Client: The target is Thiamine-binding protein domain-containing protein, from Chitinophagaceae.

Its sequence is: MNHPYIVSAAIQLVPILPGNRHPYQWIDEVIEIIKAEGFRCVVGPFSTSFDADYKSVMNLIDKINQYLLSGSCPEWLLNVQIQVRSGADITSSEKTDKHQ

The starting minibinder is: SEEDRREYIRFLSDVLAQFRQKVRELRQEIRATGSGKTKKALREQVAAYQAGIAIIQRALAAAS

Modelled complex:
């Protein structure tokens, strides 16, 4: 099934065992990976929120996990939220406007 | 190093506080909704955050 519409996503990395790296180094690098995608995004204190098509979000999650695996991060939590509207776009501004 | 350990403890403490706050917010949403299906979904999110809290607490205890 193809979902060609925009979804609203948020990603948070929590390095549980950061290995030989400082946990903020892992976090900052993952934030840069997200920003390099070129989506409209907001970097918050705990997560990075962005709007993108569904397939791009899934590819980004895979990129982040592959980065951490290749860098030998021993253990992490990747907290991901995706809000989808069947048959239509949805954006982060719609969510935050409702809860402001 | 000792500085790295202290920063890691601070980081974990900050995430722990954030997850606890998210649980409080979700519980407020549970009280506010009339839908049983929505309550069930919100309770599953609470359980997921509480599992994360437990993981972080163990890591924090080990680092301290």
């Amino acid at each position: 099934m193809n979902h060609p519409y925009i979804v609203s996503a948020a990603i948070q990395l929590v390095p549980i065992l950061p290995g030989n790296r400082h946990p903020y180094q892992w976090i900052d690098e993952v934030i840069e990976i997200i920003k390099a995608e070129g989506f409209r995004c907001v970097v918050g204190p705990f997560s990075t929120s962005f709007d993108a098509d569904y397939k791009s979000v899934m590819n980004l999650i895979d990129k982040i996990n592959q980065y951490l695996l290749s860098g030998s991060c021993p253990e992490w939590l990747l907290n991901v939220q995706i809000q989808v509207r069947s048959g239509a776009d949805i954006t982060s501004s719609e969510k935050t406007d409702k809860h402001q | 190093s000792e500085e790295d350990r202290r920063e890691y403890i601070r980081f974990l403490s900050d995430v722990l506080a954030q997850f606890r706050q998210k649980v409080r917010e979700l519980r407020q949403e549970i009280r506010a909704t009339g839908s049983g299906k929505t309550k069930k979904a919100l309770r599953e999110q609470v359980a997921a955050y509480q599992a994360g809290i437990a993981i972080i607490q163990r890591a924090l205890a080990a680092a301290s």

Consultant: All structures and binding effects discussed here are predicted by computation, not measured in a laboratory.

Client: What does the binder swap Phe19Trp do?

Consultant: It is predicted to boost binding greatly. In the binder's first helix, Phe19 only grazes the target's Gln12 and Asn79. Tryptophan rests against both, reaches target Leu77 and hydrogen-bonds to Gln12. Its larger ring probably fills the space better, and it has an NH donor that phenylalanine lacks. Binder Asp14, Ile55 and Ile56 also gain contact with target Phe46, Leu77 and Val14, respectively. This mutant becomes the best design so far.

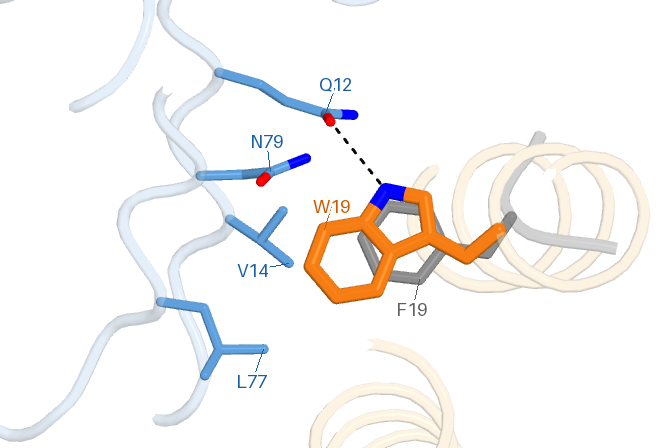
Phe19Trp, with the old side chain in gray, the new one in orange, and target Gln12, Val14, Leu77 and Asn79 in blue. These views use one predicted model apiece and draw its polar contacts as dashes; the discussion ignores those that don't recur across predictions.

Client: With Trp19 in place, what about Glu7Asp?

Consultant: The predicted effect is negative. Glu7, in the first helix, lies against target Tyr24. Aspartate keeps that contact and adds a backbone hydrogen bond to it, but across the interface binder Tyr49 loses its hydrogen bond to target Asn79. The shorter side chain may shift how the binder sits, so that a local gain comes at a cost elsewhere. Glu7 stays.

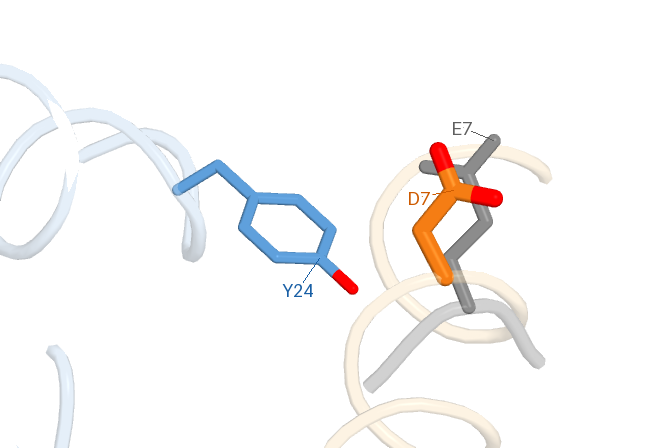
Glu7Asp beside target Tyr24.

Client: And the combination Asp4Glu + Glu7Asp?

Consultant: That is expected to reduce affinity sharply. Binder Asp4 touches and hydrogen-bonds to target His22, and the longer glutamate extends both interactions to Tyr24. However, Asp7 now has no lasting hold on the target, binder Tyr8 loses its hydrogen bond to the backbone of target Ile16, and binder Phe11 leaves target Pro15. Those losses plausibly outweigh the added reach. Neither swap is kept.

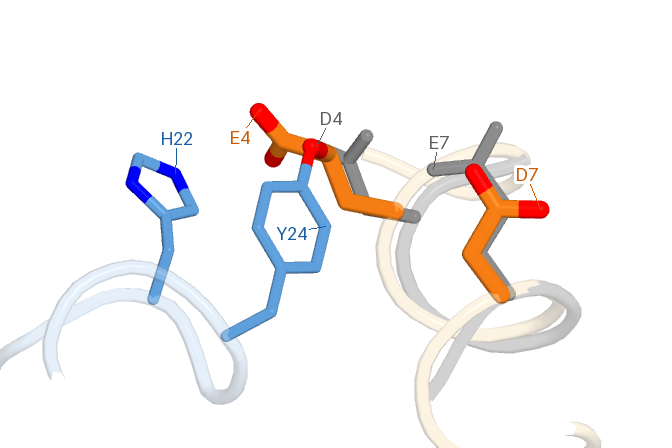
Asp4Glu + Glu7Asp near target His22 and Tyr24, with the old binder superimposed on the new pose.

Client: How does Glu29Met + Ile55Thr fare?

Consultant: The pair is expected to enhance affinity. Position 29 in the first helix makes no consistent contact with either side chain, while Thr55 in the second helix lies against target Ile16 and Leu77, as isoleucine does. The contact changes are elsewhere: binder Tyr8 moves its hydrogen bond from the backbone of target Ile16 to that of Leu17 and leans on that residue, and binder Phe11 reaches target Pro23. The smaller threonine might let the helices settle differently, but neither swap can be credited alone. Both enter the best design so far.

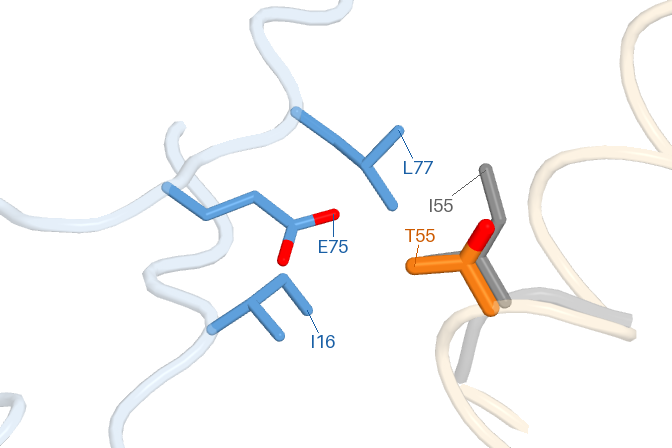
Ile55Thr with target Ile16, Glu75 and Leu77.

Client: What happens with Ala59Pro?

Consultant: The predicted effect is strongly negative. Ala59, in the second helix, sits against target Ile16, and with proline the binder can no longer be placed reliably on the target. Proline lacks the backbone NH needed for helical hydrogen bonding, so it probably distorts this stretch. Alanine remains.

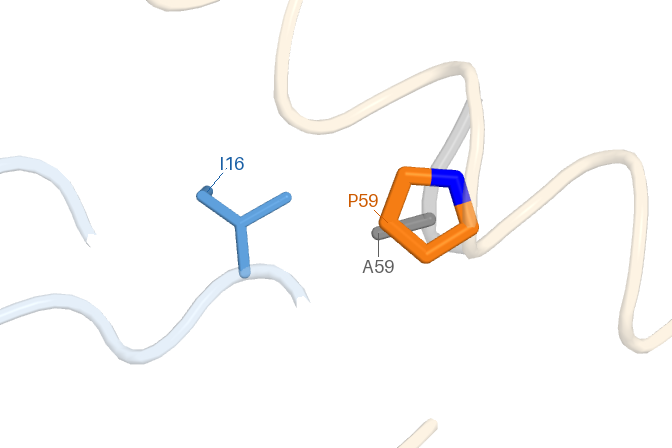
Ala59Pro next to target Ile16.

Client: What is the prediction for Glu3Arg + Leu60Ile?

Consultant: This mutant is predicted to diminish binding substantially, and it is set aside. Neither position, one near each end of the binder, engages the target steadily before or after. Even so, binder Tyr8 loses its hydrogen bond and packing with target Leu17, and binder Phe11 parts from target Pro23. The effect seems indirect, and this pair alone cannot tell us which swap is responsible.

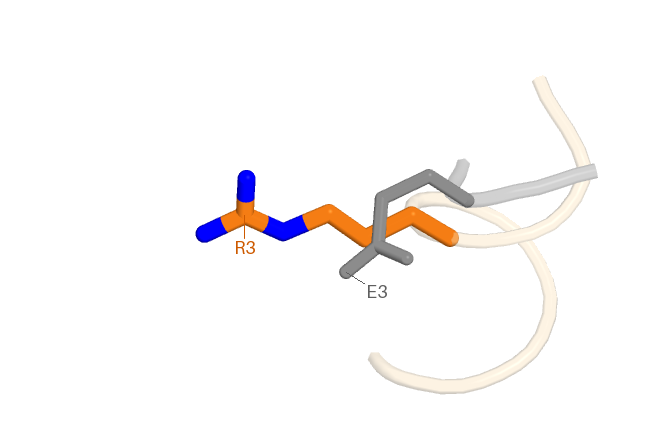
Glu3Arg, with no target residue near enough to draw.

Client: How about Gln57Glu + Leu60Ile + Ala62Glu?

Consultant: The predicted effect is positive, and all three join the best design so far. They lie late in the second helix, where positions 57 and 60 stay free of the target and Glu62 newly brushes target Arg21. Added negative charge may suit that arginine, though such a faint contact is a thin explanation and no swap is isolated. Ile60 is evidently tolerated here, which casts suspicion on Glu3Arg in the previous mutant.

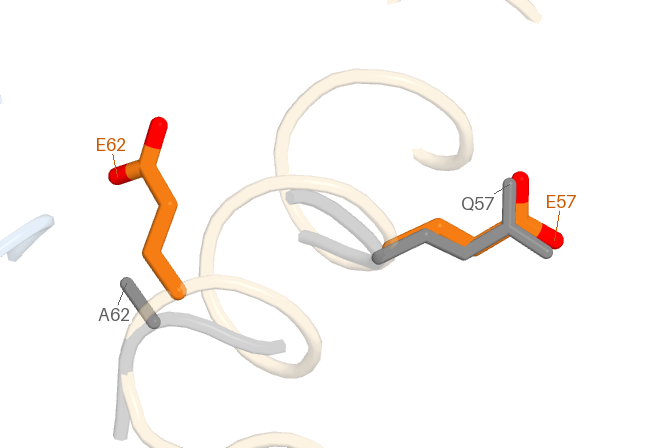
Ala62Glu and Gln57Glu, with no target residue close enough to show.

Client: What does Glu3Arg + Lys40Arg do to that design?

Consultant: It is expected to reduce affinity by a large margin, so both swaps are dropped. Neither position 3 nor position 40, in the second helix, has a stable partner on the target in either form, so contacts do not explain it. Both mutants with Arg3 fare badly, which suggests that the charge reversal matters more than the conservative exchange at 40.

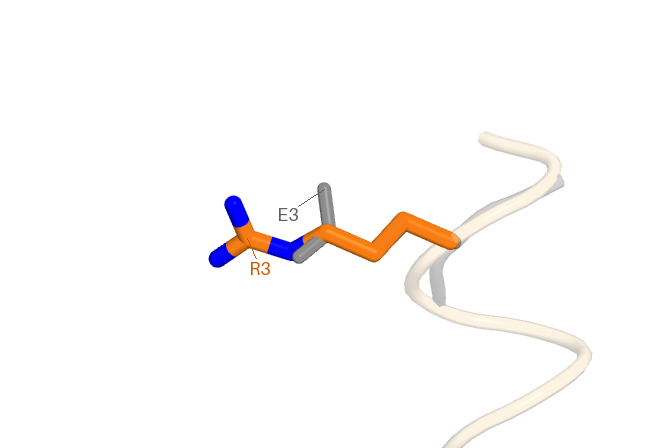
Glu3Arg, with the old binder overlaid on the new pose and no target residue within drawing range.

Client: And Gln18Met?

Consultant: It is predicted to diminish binding. Gln18, in the first helix, both lies against target Phe46 and hydrogen-bonds to target Gln12. Methionine preserves the packing but has no amide, and the hydrogen bond disappears. The site appears to need a polar tip as well as length, so glutamine stays.

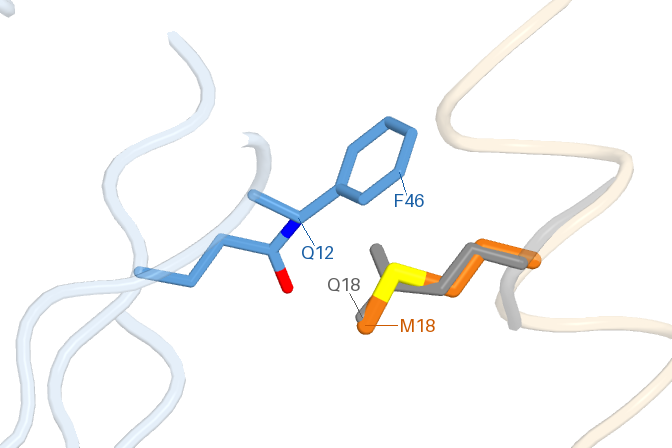
Gln18Met with target Gln12 and Phe46.

Client: What comes of Gln50Leu?

Consultant: Predicted binding is essentially unchanged. Neither glutamine nor leucine at this second-helix position holds a contact with the target, so the extra hydrophobic surface presumably has nothing to bury itself against. The swap is not adopted.

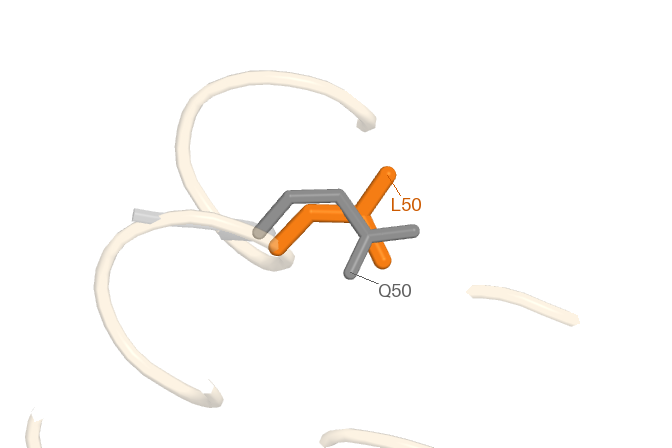
Gln50Leu, with no target residue near enough to appear.

Client: What about Tyr49His + Arg58Val + Ala63Ile?

Consultant: Together they have a strongly negative predicted effect. In the second helix of the best design so far, Tyr49 hydrogen-bonds to target Asn79, Arg58 forms a salt bridge with target Glu75, and Ala63 just reaches target Arg21. The mutant has no dependable bound arrangement, so its contacts cannot be read. Valine cannot make a salt bridge, histidine is shorter than tyrosine, and beta-branched residues suit helices less well, so any of the three could contribute. None is retained.

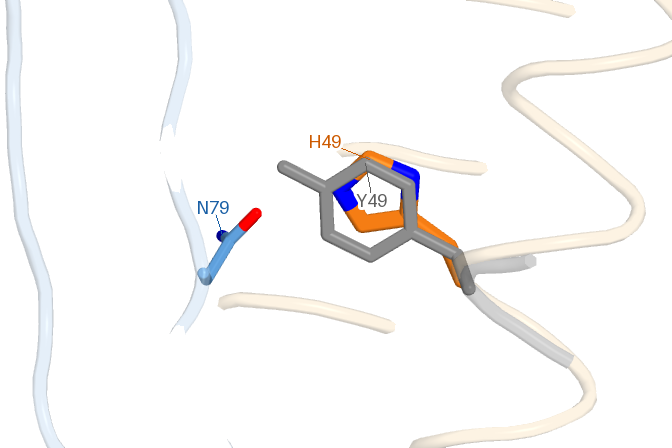
Tyr49His beside target Asn79.

Client: How does Lys37Ala + Ala61Arg compare?

Consultant: Its predicted effect is neutral. The pair removes a positive charge early in the second helix and adds one near its end, but neither site has a persistent target contact before or after. The best design so far stays as it is.

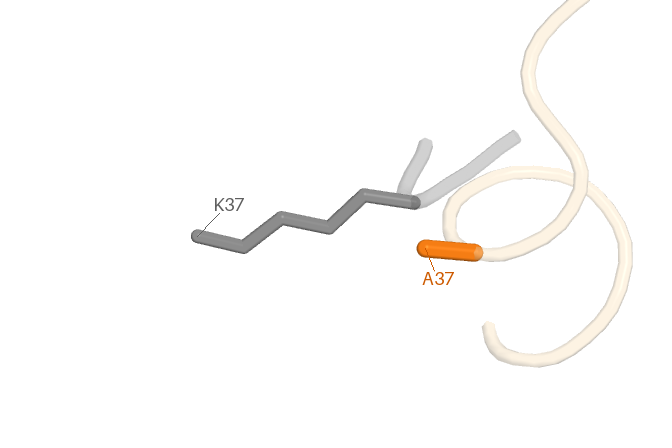
Lys37Ala, with no target residue close enough to draw.

Client: What happens with Phe11Tyr + Trp19Phe + Thr55Ile?

Consultant: This combination is expected to reduce affinity greatly. Binder Phe11 nestles among target Val14, Pro15, Pro23, Tyr24 and Ile27. Tyrosine adds a hydrogen bond to the backbone of target Leu13 but gives up Val14. Phe19 loses tryptophan's hydrogen bond and its contact with target Val14, and only skims Gln12, Leu77 and Asn79. Ile55 keeps target Ile16 but not Leu77, and binder Ile56 also comes away from Val14. Given the earlier gain from Trp19 alone, reversing it is a likely contributor, although the three effects cannot be separated. All are discarded.

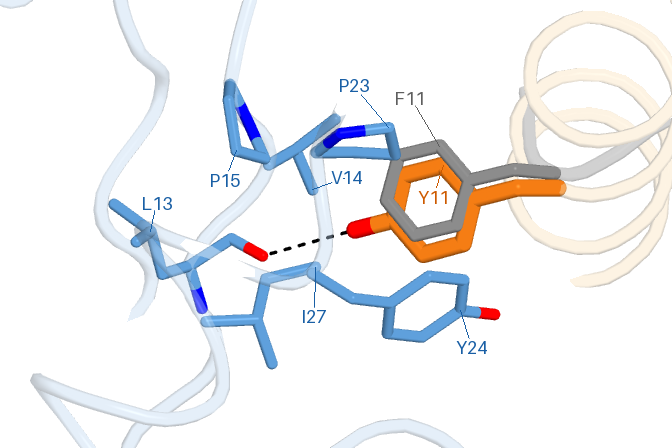
Phe11Tyr among target Leu13, Val14, Pro15, Pro23, Tyr24 and Ile27.

Client: And Ala61Arg by itself?

Consultant: Expected affinity stays about level. Arginine, like alanine, finds no regular partner on the target from this position, which fits the neutral result for the pair containing it. Ala61 is kept.

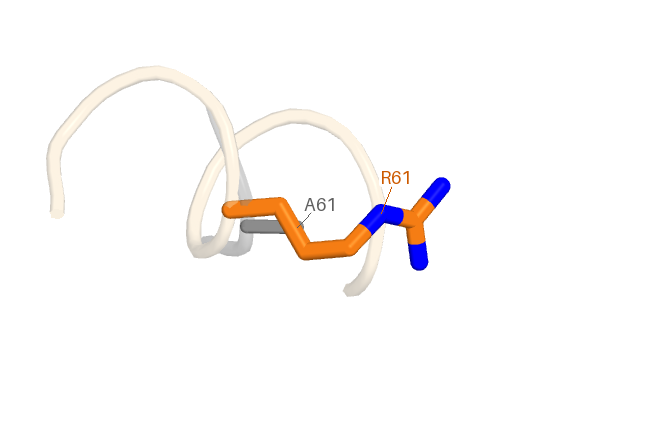
Ala61Arg, with no target residue in drawing range.

Client: What does Lys40Arg do alone?

Consultant: It makes no appreciable difference to predicted binding, and Lys40 stays. Both side chains are positive, and neither settles against the target. This points more firmly to Glu3Arg as the harmful part of Glu3Arg + Lys40Arg. One possible reason is that a negative charge stabilizes the start of a helix, whereas a positive one opposes the helix dipole there.

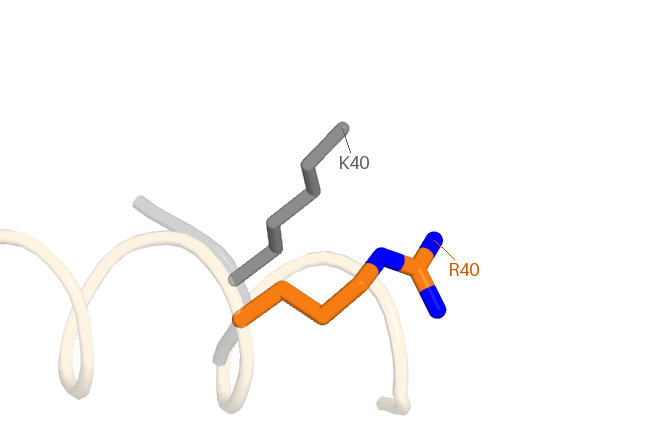
Lys40Arg, with no target residue near enough to show.

Client: How about Arg5Tyr + Gln18Val?

Consultant: These first-helix swaps are predicted to diminish binding severely. Binder Arg5 has only a glancing contact with target Arg21, while Gln18 engages target Gln12 and Phe46. With both replaced, no trustworthy placement on the target emerges. Valine is short, branched and unable to make glutamine's side-chain hydrogen bond, making it a reasonable suspect in light of Gln18Met, but Tyr5 may share the blame. Neither goes forward.

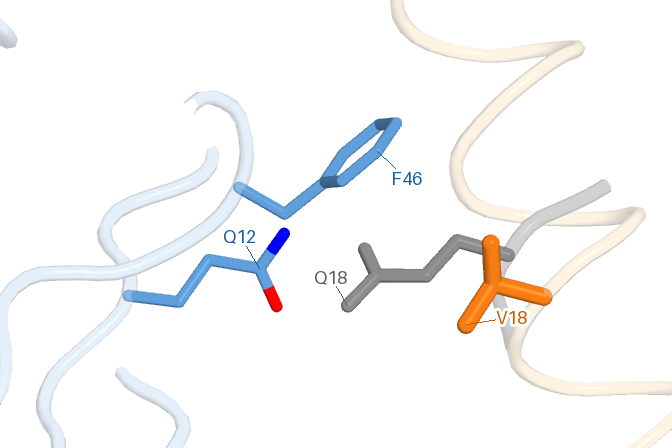
Gln18Val near target Gln12 and Phe46.

Client: What is the effect of Lys37Ala on its own?

Consultant: The predicted effect is negligible. Lys37 has no sustained contact with the target, and alanine creates none, so trimming the side chain seems to cost the interface nothing. The design keeps its lysine.

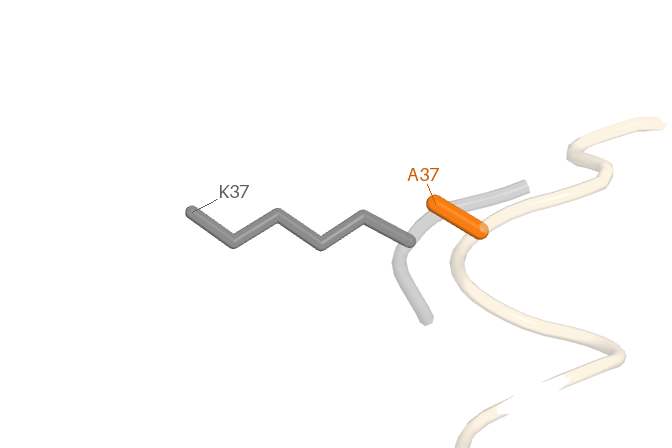
Lys37Ala, with no target residue close enough to include.

Client: And Leu12Lys?

Consultant: That swap is expected to reduce affinity markedly. Leu12, in the first helix, only lightly touches target Val14 and Pro15, yet with lysine the binder's position on the target becomes uncertain. A charge beside this nonpolar patch may be costly to bury, or leucine may help hold the two binder helices together. Leu12 stays, and it shows that a residue with little direct contact is not always free to vary.

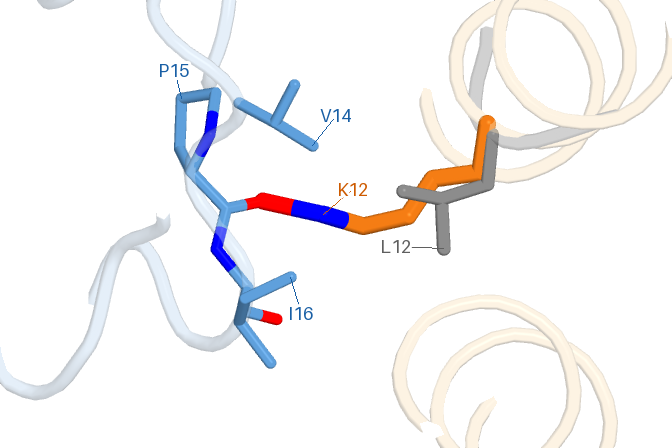
Leu12Lys with target Val14, Pro15 and Ile16.

Client: What about Phe11Trp + Glu62Asp?

Consultant: The predicted effect is negative. Trp11 keeps phenylalanine's contacts with target Val14, Pro15, Tyr24 and Ile27 but loses Pro23, and the shorter Asp62 no longer brushes target Arg21. Binder Glu7 gains contact with target Tyr24, apparently without making up the difference. The bulkier ring may fit this pocket less well, though the two swaps are not separated. Neither is kept.

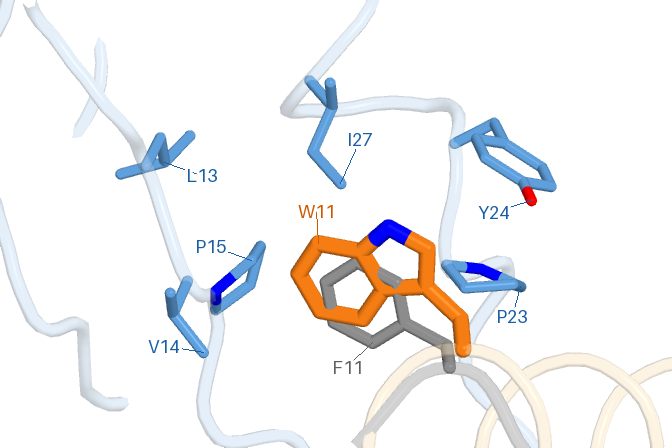
Phe11Trp among target Leu13, Val14, Pro15, Pro23, Tyr24 and Ile27.

Client: Which design is best overall?

Consultant: The one carrying Phe19Trp + Glu29Met + Ile55Thr + Gln57Glu + Leu60Ile + Ala62Glu. Together these swaps are predicted to boost binding greatly over the starting design, and the interface is modelled with confidence.

Its sequence is: SEEDRREYIRFLSDVLAQWRQKVRELRQMIRATGSGKTKKALREQVAAYQAGIATIERAIAEAS

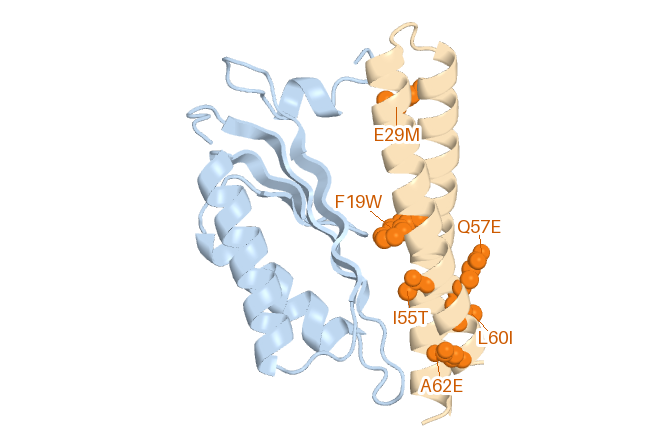
The whole final complex, with the target in pale blue, the binder in pale orange and side chains that differ from the start as orange spheres.

Client: So what does this target want from a binder?

Consultant: The predictions favor nonpolar packing around target Val14, Ile16 and Leu77, supported by specific polar contacts. On the binder's first helix, the clearest preference is tryptophan at 19, which combines a broad ring with a hydrogen bond to target Gln12. Glutamine at 18 bonds to the same residue while covering target Phe46, and phenylalanine at 11 fits the pocket lined by target Val14, Pro15, Pro23, Tyr24 and Ile27. In the favored model, binder Tyr8 also bonds to the backbone of target Pro15 and Leu17, Asp4 bonds to target His22, and Val15 meets target Val14.

On the second helix, that model has Thr55, Ile56 and Ala59 covering the nonpolar patch, flanked by Tyr49 bonding to target Asn79 and Arg58 pairing with target Glu75. Glutamates at 57 and 62 are favored only as part of a group, as is Thr55, while positions 37, 40, 50 and 61 seem indifferent to the swaps tried.

The predictions argue against proline at 59, lysine at 12, shortening Glu7, removing the amide at 18 and, by inference, arginine at 3. With less certainty, because the swaps come in combinations, they also favor keeping Tyr49 and Arg58 and avoiding a larger ring at 11.